# An antibody Fv against pertussis toxin subunit 5

Target, pertussis toxin subunit 5: GLPTHLYKNFTVQELALKLKGKNQEFCLTAFMSGRSLVRACLSDAGHEHDTWFDTMLGFAISAYALKSRIALTVEDSPYPGTPGDLLELQICPLNGYCE

Starting Fv: VH: QVQLVQSGAEVKKPGASVKVSCKASGYTFLPYKINWMRQAPGQGLEWMGWIKLYDGTTKYADKFQGRVTFTLDTSISTAYMELSRLRSDDTAVYYCARESRRIRGLLDYWGQGTLVTVSS VL: DVVMTQSPLSLPVTLGQPASISCRSSQSLLYDDGDTYLHWYLQKPGQSPQLLIYKVSNRFSGVPDRFSGSGSGTDFTLKISRVEAEDVGVYYCMQGVQYPYTFGQGTKLEIK

The site spans two target loops, Asp44 to Asp50 and Ser77 to Gly84, and their surroundings. It offers acidic side chains at Glu48, Asp50, Glu75 and Asp85, and rings at His47, Trp52 and Tyr79. Heavy CDR3 reaches both loops, while light CDR1 lies near Lys20.

Antibody residues are labelled heavy or light, unlabelled residues belong to the target, and numbering is sequential along each chain. All structures and outcomes here are computed predictions, untested by experiment. Each mutant is built on the running best, initially the starting Fv.

## Around His47, Trp52 and Tyr79

The binder with heavy p.Lys33Tyr + heavy p.Arg101Leu + light p.Tyr99Gln is predicted to underperform the running best. Heavy Lys33 and heavy Arg101 lose their salt bridges to Glu48 and Asp50, respectively, and light Tyr99 loses its hydrogen bond to Glu48. The new tyrosine rests against His47 and the leucine against Leu42 and Asp85, apparently a poor exchange on this acidic surface.

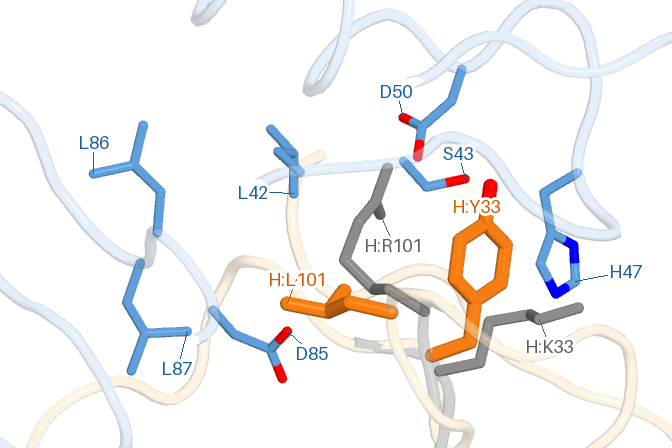
Heavy p.Arg101Leu + heavy p.Lys33Tyr near Leu42, His47, Asp50 and Asp85, with old side chains gray, new ones orange and target residues blue. Only one of the repeated predictions is pictured each time, with dashes for its possible hydrogen bonds; the description keeps to bonds found in a majority of the models.

For heavy p.Tyr54Trp + light p.Asp32Trp, the computed verdict is strongly detrimental. Heavy Trp54 keeps Thr51 and Trp52 and reaches Asp50, while light Trp32 trades a hydrogen bond to His47 for packing against Gly21, Lys22 and His47. Heavy Tyr32 loses its bond to Glu75, suggesting that the added bulk disturbs the fit elsewhere.

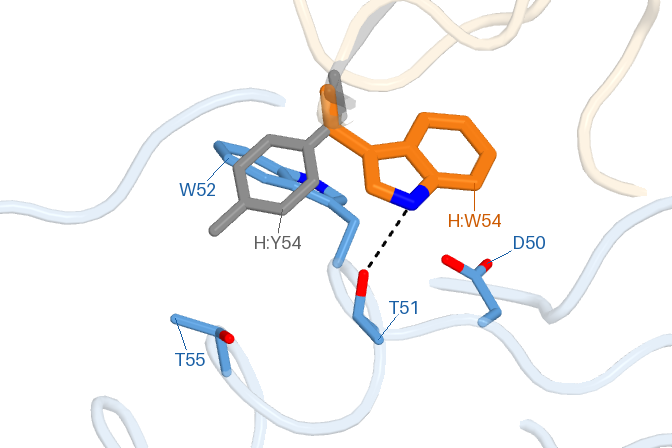
Heavy p.Tyr54Trp beside Asp50, Thr51 and Trp52.

Here heavy p.Lys33Gln + heavy p.Asp108Leu + light p.Phe60Ile raises predicted binding. Heavy Leu108 lies against Pro78 and Tyr79, where the aspartate had no lasting contact, and light Ile60 keeps the phenylalanine's hold on the same pair. Heavy Gln33 gives up the Glu48 salt bridge to touch His47, while heavy Lys52 gains a bond to the Glu48 backbone. Covering two rings with a nonpolar side chain plausibly helps, though no mutation is isolated. All three are carried forward.

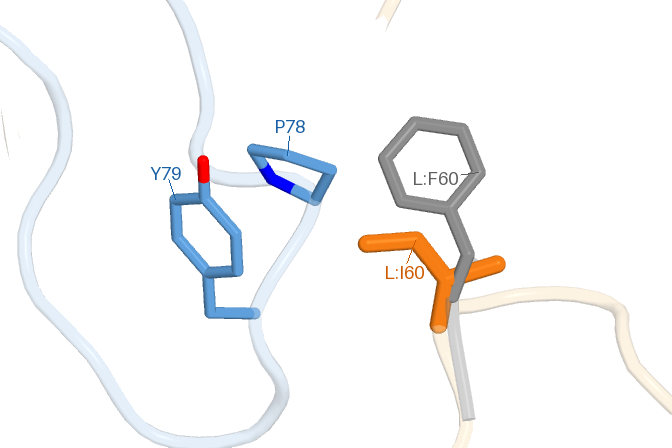
Light p.Phe60Ile beside Pro78 and Tyr79.

The binder with heavy p.Arg101Tyr + heavy p.Arg104Ser + heavy p.Leu108Met is predicted to fall far below the running best. Beforehand, heavy Arg101 pairs with Asp50, heavy Arg104 touches Ala45, and heavy Leu108 covers Pro78 and Tyr79. The mutant cannot be placed reliably on the target, so its contacts offer no explanation.

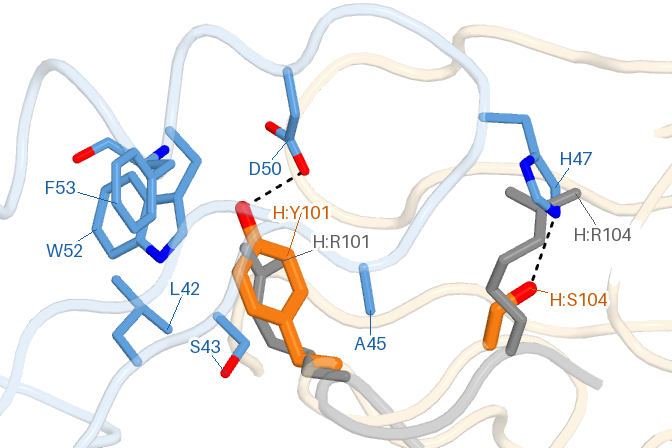
Heavy p.Arg101Tyr + heavy p.Arg104Ser, shown with Leu42, Ala45 and Asp50.

For heavy p.Tyr54Phe + light p.Val97Tyr, the modelled verdict is beneficial. Without the hydroxyl, heavy Phe54 loses a hydrogen bond to Asp50 but keeps its ring against Trp52. Light position 97 has no persistent target contact before or after. Heavy Arg101 gains bonds to Gly46 and His47, so the benefit may be indirect. Both mutations join the running best.

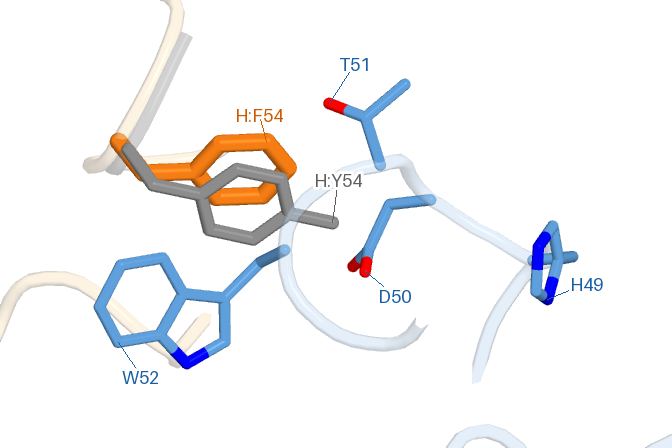
Heavy p.Tyr54Phe beside Asp50, Thr51 and Trp52.

Here heavy p.Thr28Phe + heavy p.Phe54Tyr + heavy p.Arg101Ala sharply lowers predicted binding. Heavy Ala101 only grazes Ser43 to Ala45, whereas the arginine bonds along that stretch and pairs with Asp50. Heavy Phe28 also loses the threonine's contact with Leu87. Hydrogen bonds from heavy Tyr54 to Asp50 and Thr51 apparently cannot compensate.

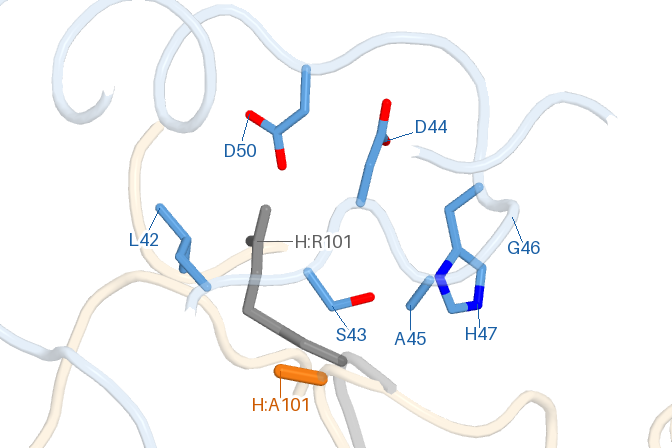
Heavy p.Arg101Ala beside Ser43, Ala45, His47 and Asp50.

## The Glu48 loop and the target's amino terminus

The binder with heavy p.Lys52Leu is expected to underperform the running best. Leucine touches Asp50 but cannot supply the lysine's side-chain hydrogen bond to the Glu48 backbone. Heavy Arg101 also lets go of Gly46 and His47, so the lysine may help seat this whole loop.

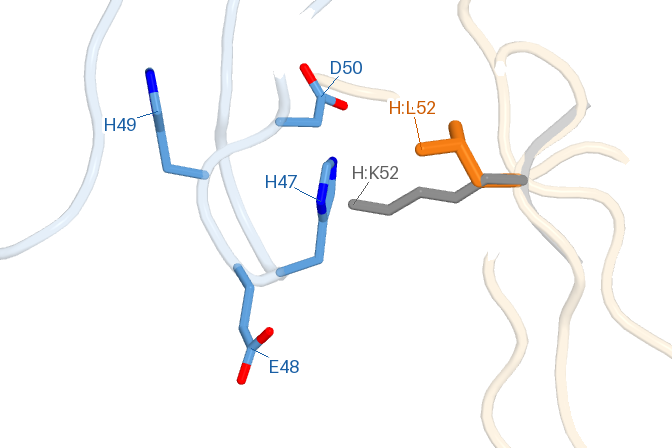
Heavy p.Lys52Leu beside His47, Glu48 and Asp50.

The heavy p.Phe54Gly + heavy p.Tyr109Lys mutant is computed to be detrimental. Glycine leaves no ring to meet Trp52, and heavy Lys109 touches Leu2 where the tyrosine touched Gly1. The salt bridge from light Asp35 to Lys20 also disappears. Lost aromatic packing is a plausible cost, though the two mutations cannot be separated.

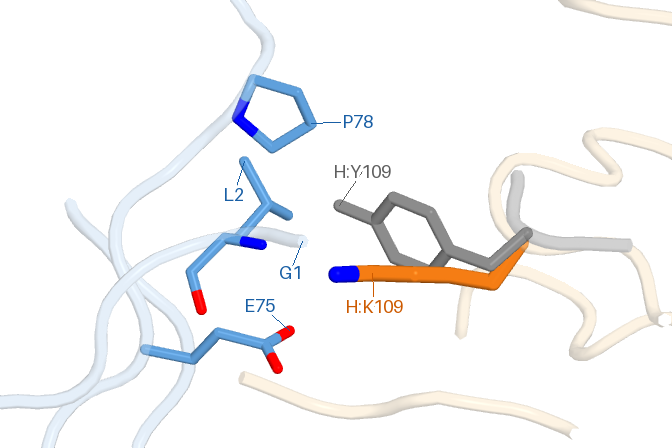
Heavy p.Tyr109Lys near Gly1, Leu2, Glu75 and Pro78.

Here heavy p.Glu99Ser raises predicted binding. The glutamate only brushes Gly46 and the serine only brushes His47, so direct contacts explain little. Removing a negative charge near an acidic surface may help. Farther off, light Asp33 gains a backbone hydrogen bond to Lys20, and light Lys55 no longer sits close to that like charge. The serine is carried forward.

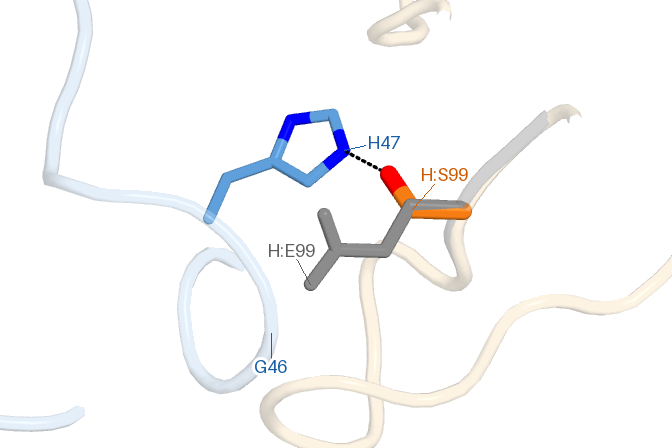
Heavy p.Glu99Ser near Gly46 and His47.

## From Asp50 to Asp85, and the Lys20 edge

The binder with heavy p.Arg101Tyr is predicted to underperform the running best. The ring finds His47, Trp52, Asp85 and Leu87, and the backbone bond to Gly46 survives, but the Asp50 salt bridge and the bonds to Ser43, Ala45 and His47 go. This single mutation suggests that packing cannot replace arginine's charge and hydrogen bonding here.

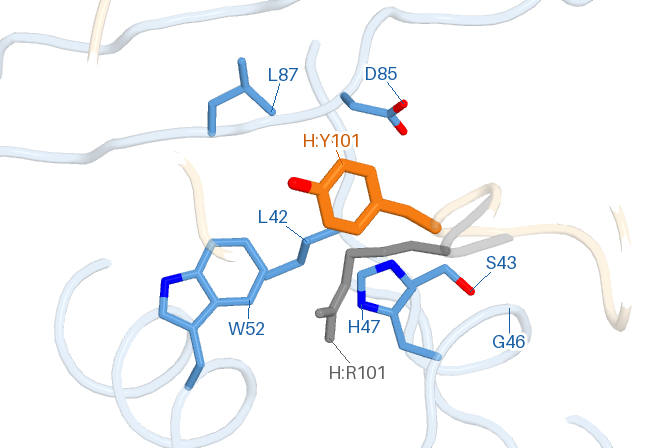
Heavy p.Arg101Tyr among His47, Trp52, Asp85 and Leu87.

For heavy p.Gln33His + light p.Asp33Asn, the computed verdict is inconsequential. Heavy His33 stays against His47 and adds a hydrogen bond to it. Light Asn33 still touches Lys20 and bonds to Asn23, but loses the backbone bond to Lys20, and heavy Lys52 releases Glu48. Gains and losses seem to cancel, and neither mutation is kept.

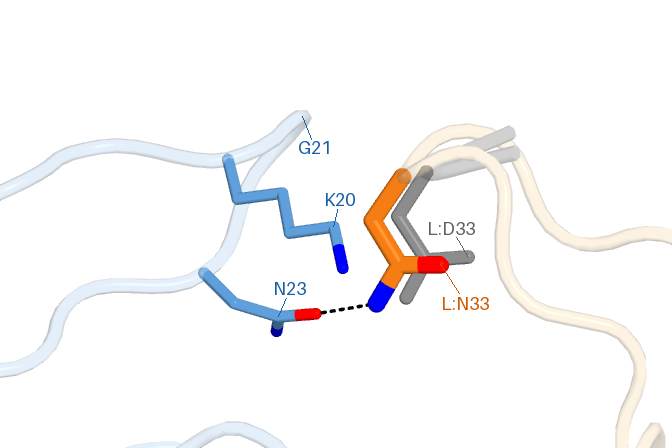
Light p.Asp33Asn beside Lys20, Gly21 and Asn23.

Here heavy p.Pro31Tyr + heavy p.Arg102Gln + light p.Arg59Val lowers predicted binding. Heavy Gln102 keeps Tyr79 and the Pro83 backbone, but replaces the Asp85 salt bridge with a hydrogen bond, and heavy Arg101 loses Asp50. Heavy Tyr31 adds contacts with Leu87 and Glu88, while light position 59 remains marginal at Pro80. The lost charge pairs probably outweigh the additions.

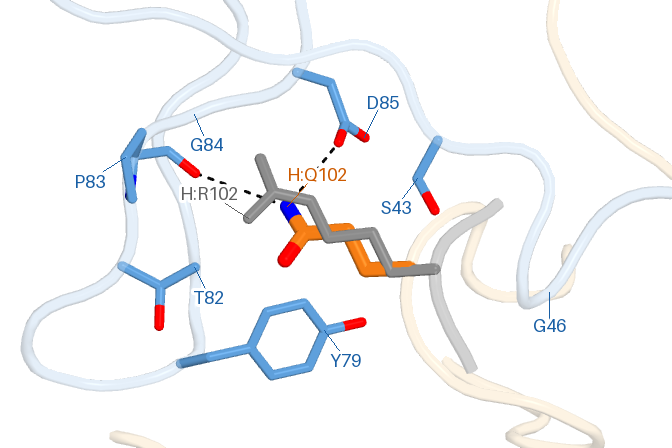
Heavy p.Arg102Gln beside Tyr79, Pro83, Gly84 and Asp85.

The binder with heavy p.Arg102Ile + heavy p.Arg104Leu is expected to trail the running best by a wide margin. Heavy Ile102 loses the Asp85 salt bridge, the Tyr79 packing and the bonds to the Pro83 and Gly84 backbone. Heavy position 104 hardly meets the target either way. The contacts point to heavy Arg102, although removing two positive charges could matter in itself.

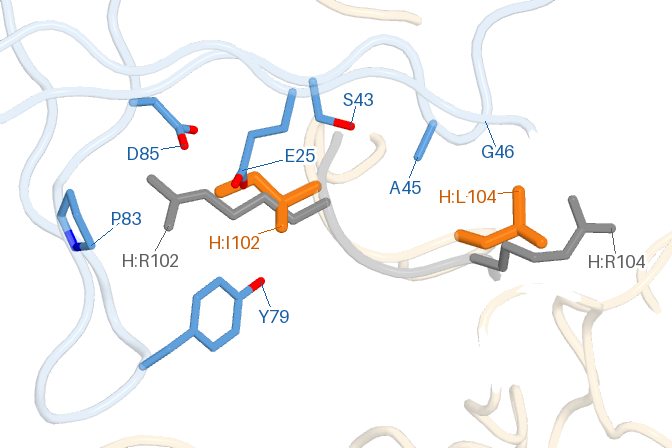
Heavy p.Arg102Ile + heavy p.Arg104Leu near Ala45, Tyr79, Pro83 and Asp85.

## The heavy-chain loops across the site

For heavy p.Gln33Ser + heavy p.Trp50Ile + heavy p.Phe54Tyr, the modelled verdict is detrimental. Heavy Ser33 swaps packing for a hydrogen bond at His47, and heavy Tyr54 keeps Trp52 while adding Thr51. Heavy Ile50 no longer reaches Glu48 as the tryptophan did. Heavy Arg101 and heavy Arg102 lose bonds to His47 and Gly84, respectively, hinting at a shifted fit.

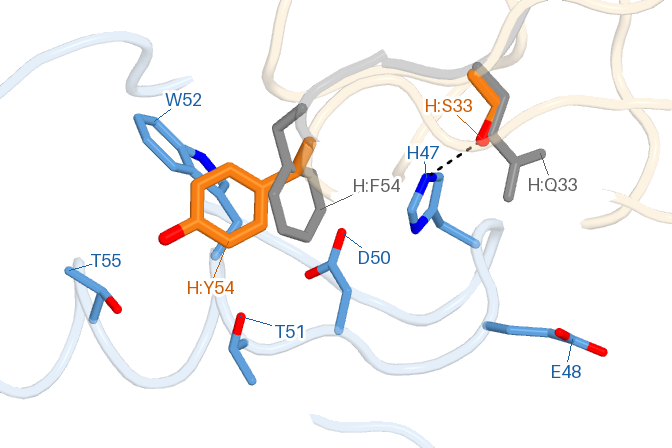
Heavy p.Phe54Tyr + heavy p.Gln33Ser near His47, Glu48, Thr51 and Trp52.

Here heavy p.Thr28Phe + heavy p.Arg101Pro greatly lowers predicted binding. Of the arginine's network, heavy Pro101 retains only the backbone bond to Gly46, and heavy Phe28 loses the threonine's contact with Glu75. Proline has neither a charge nor a backbone amide hydrogen, which probably suits this position poorly.

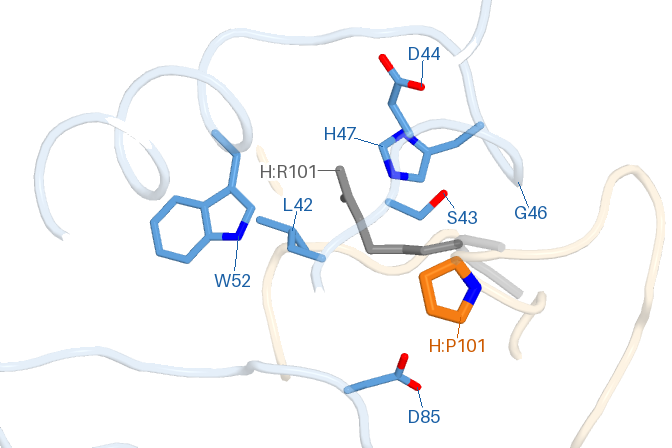
Heavy p.Arg101Pro near Leu42, Ser43, Gly46 and His47.

The binder with heavy p.Gln33Asn + heavy p.Ser100Leu + heavy p.Ile103Leu is predicted to fall far short of the running best. Beforehand, heavy Gln33 touches His47, while heavy Ser100 hydrogen bonds to Tyr79 and heavy Ile103 leans on it. No dependable arrangement emerges for the mutant complex, so the cause remains open.

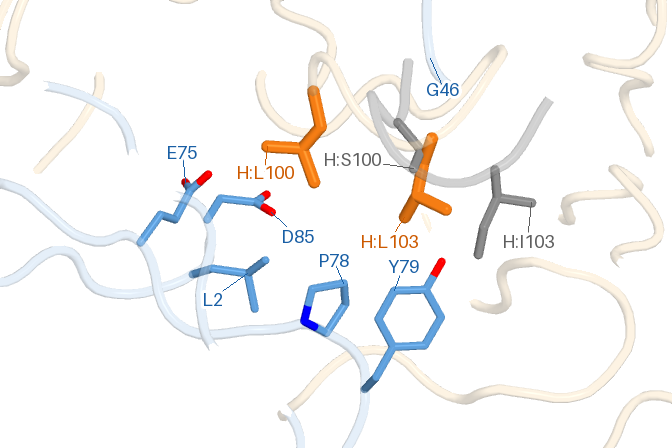
Heavy p.Ser100Leu + heavy p.Ile103Leu, shown with Glu75, Pro78 and Tyr79.

The heavy p.Gln33Glu + heavy p.Phe54Tyr + heavy p.Arg101Pro mutant is computed to be strongly detrimental. Heavy Pro101 merely skims the loop that the arginine grips. Heavy Glu33 still touches His47 but brings negative charge toward an acidic region, and heavy Tyr54 adds a bond to Thr51. Proline is the likeliest culprit, given the earlier mutant carrying it, though it is never tested alone.

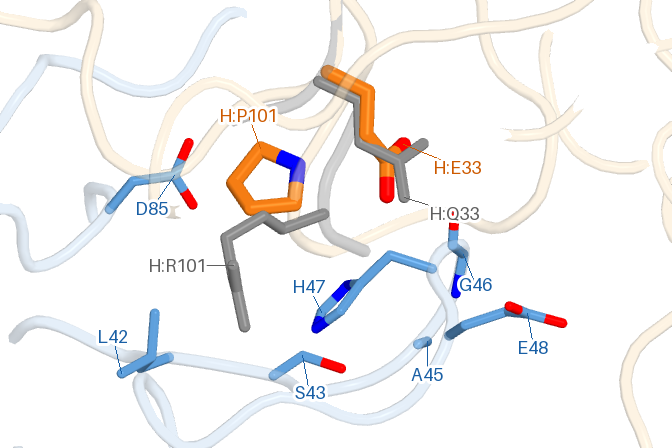
Heavy p.Arg101Pro + heavy p.Gln33Glu near Ser43, Ala45, His47 and Glu48.

Here heavy p.Arg101Trp + heavy p.Arg102Trp steeply lowers predicted binding. Both rings pack broadly, heavy Trp101 against residues including Leu42, His47 and Trp52, and heavy Trp102 around Cys41, Ser43 and Tyr79. Yet the salt bridges to Asp50 and Asp85 vanish, as does the one from light Asp35 to Lys20. Extra contact seems no substitute for matched charges.

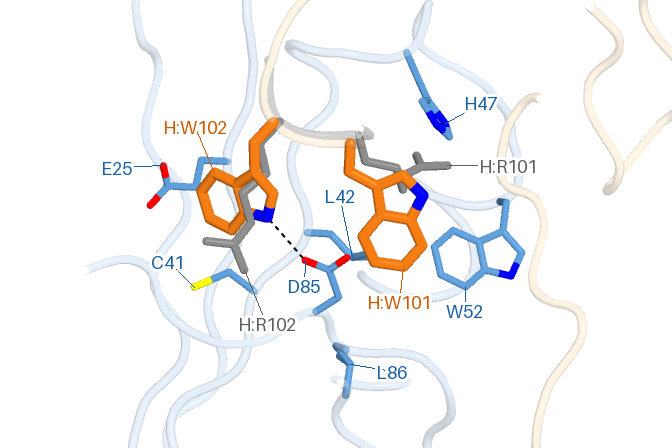
Heavy p.Arg101Trp + heavy p.Arg102Trp among Cys41, Leu42, His47, Trp52 and Asp85.

## The whole interface

The overall best carries heavy p.Lys33Gln + heavy p.Tyr54Phe + heavy p.Glu99Ser + heavy p.Asp108Leu + light p.Phe60Ile + light p.Val97Tyr. It is predicted to bind far better than the starting Fv, with a confidently modelled interface.

Final Fv: VH: QVQLVQSGAEVKKPGASVKVSCKASGYTFLPYQINWMRQAPGQGLEWMGWIKLFDGTTKYADKFQGRVTFTLDTSISTAYMELSRLRSDDTAVYYCARSSRRIRGLLLYWGQGTLVTVSS VL: DVVMTQSPLSLPVTLGQPASISCRSSQSLLYDDGDTYLHWYLQKPGQSPQLLIYKVSNRISGVPDRFSGSGSGTDFTLKISRVEAEDVGVYYCMQGYQYPYTFGQGTKLEIK

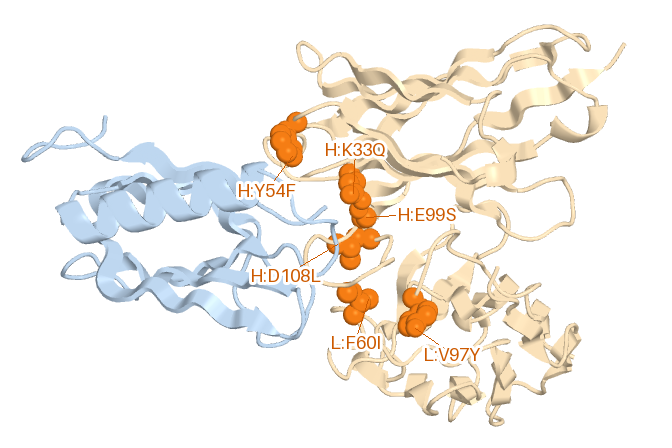
The whole final complex, with the target pale blue, the binder pale orange and side chains that differ from the start as orange spheres.

The predictions favor two arginines at the centre: heavy Arg101 to pair with Asp50 and bond along Ser43 to His47, and heavy Arg102 to pair with Asp85 and hold the Pro83 and Gly84 backbone. Every mutant replacing either fares worse, although only heavy Arg101 is changed alone. Single mutations also support a hydrogen-bonding lysine at heavy position 52 and a small, neutral serine over glutamate at heavy position 99.

Around that centre, on evidence from combined mutations, they favor nonpolar cover: heavy Leu108 and light Ile60 on Pro78 and Tyr79, and heavy Phe54 on Trp52. Heavy position 33 appears to accept glutamine or histidine against His47. They argue against trading the central arginines for aromatic, aliphatic or proline side chains, and against adding bulk at the rim at the expense of existing salt bridges and hydrogen bonds.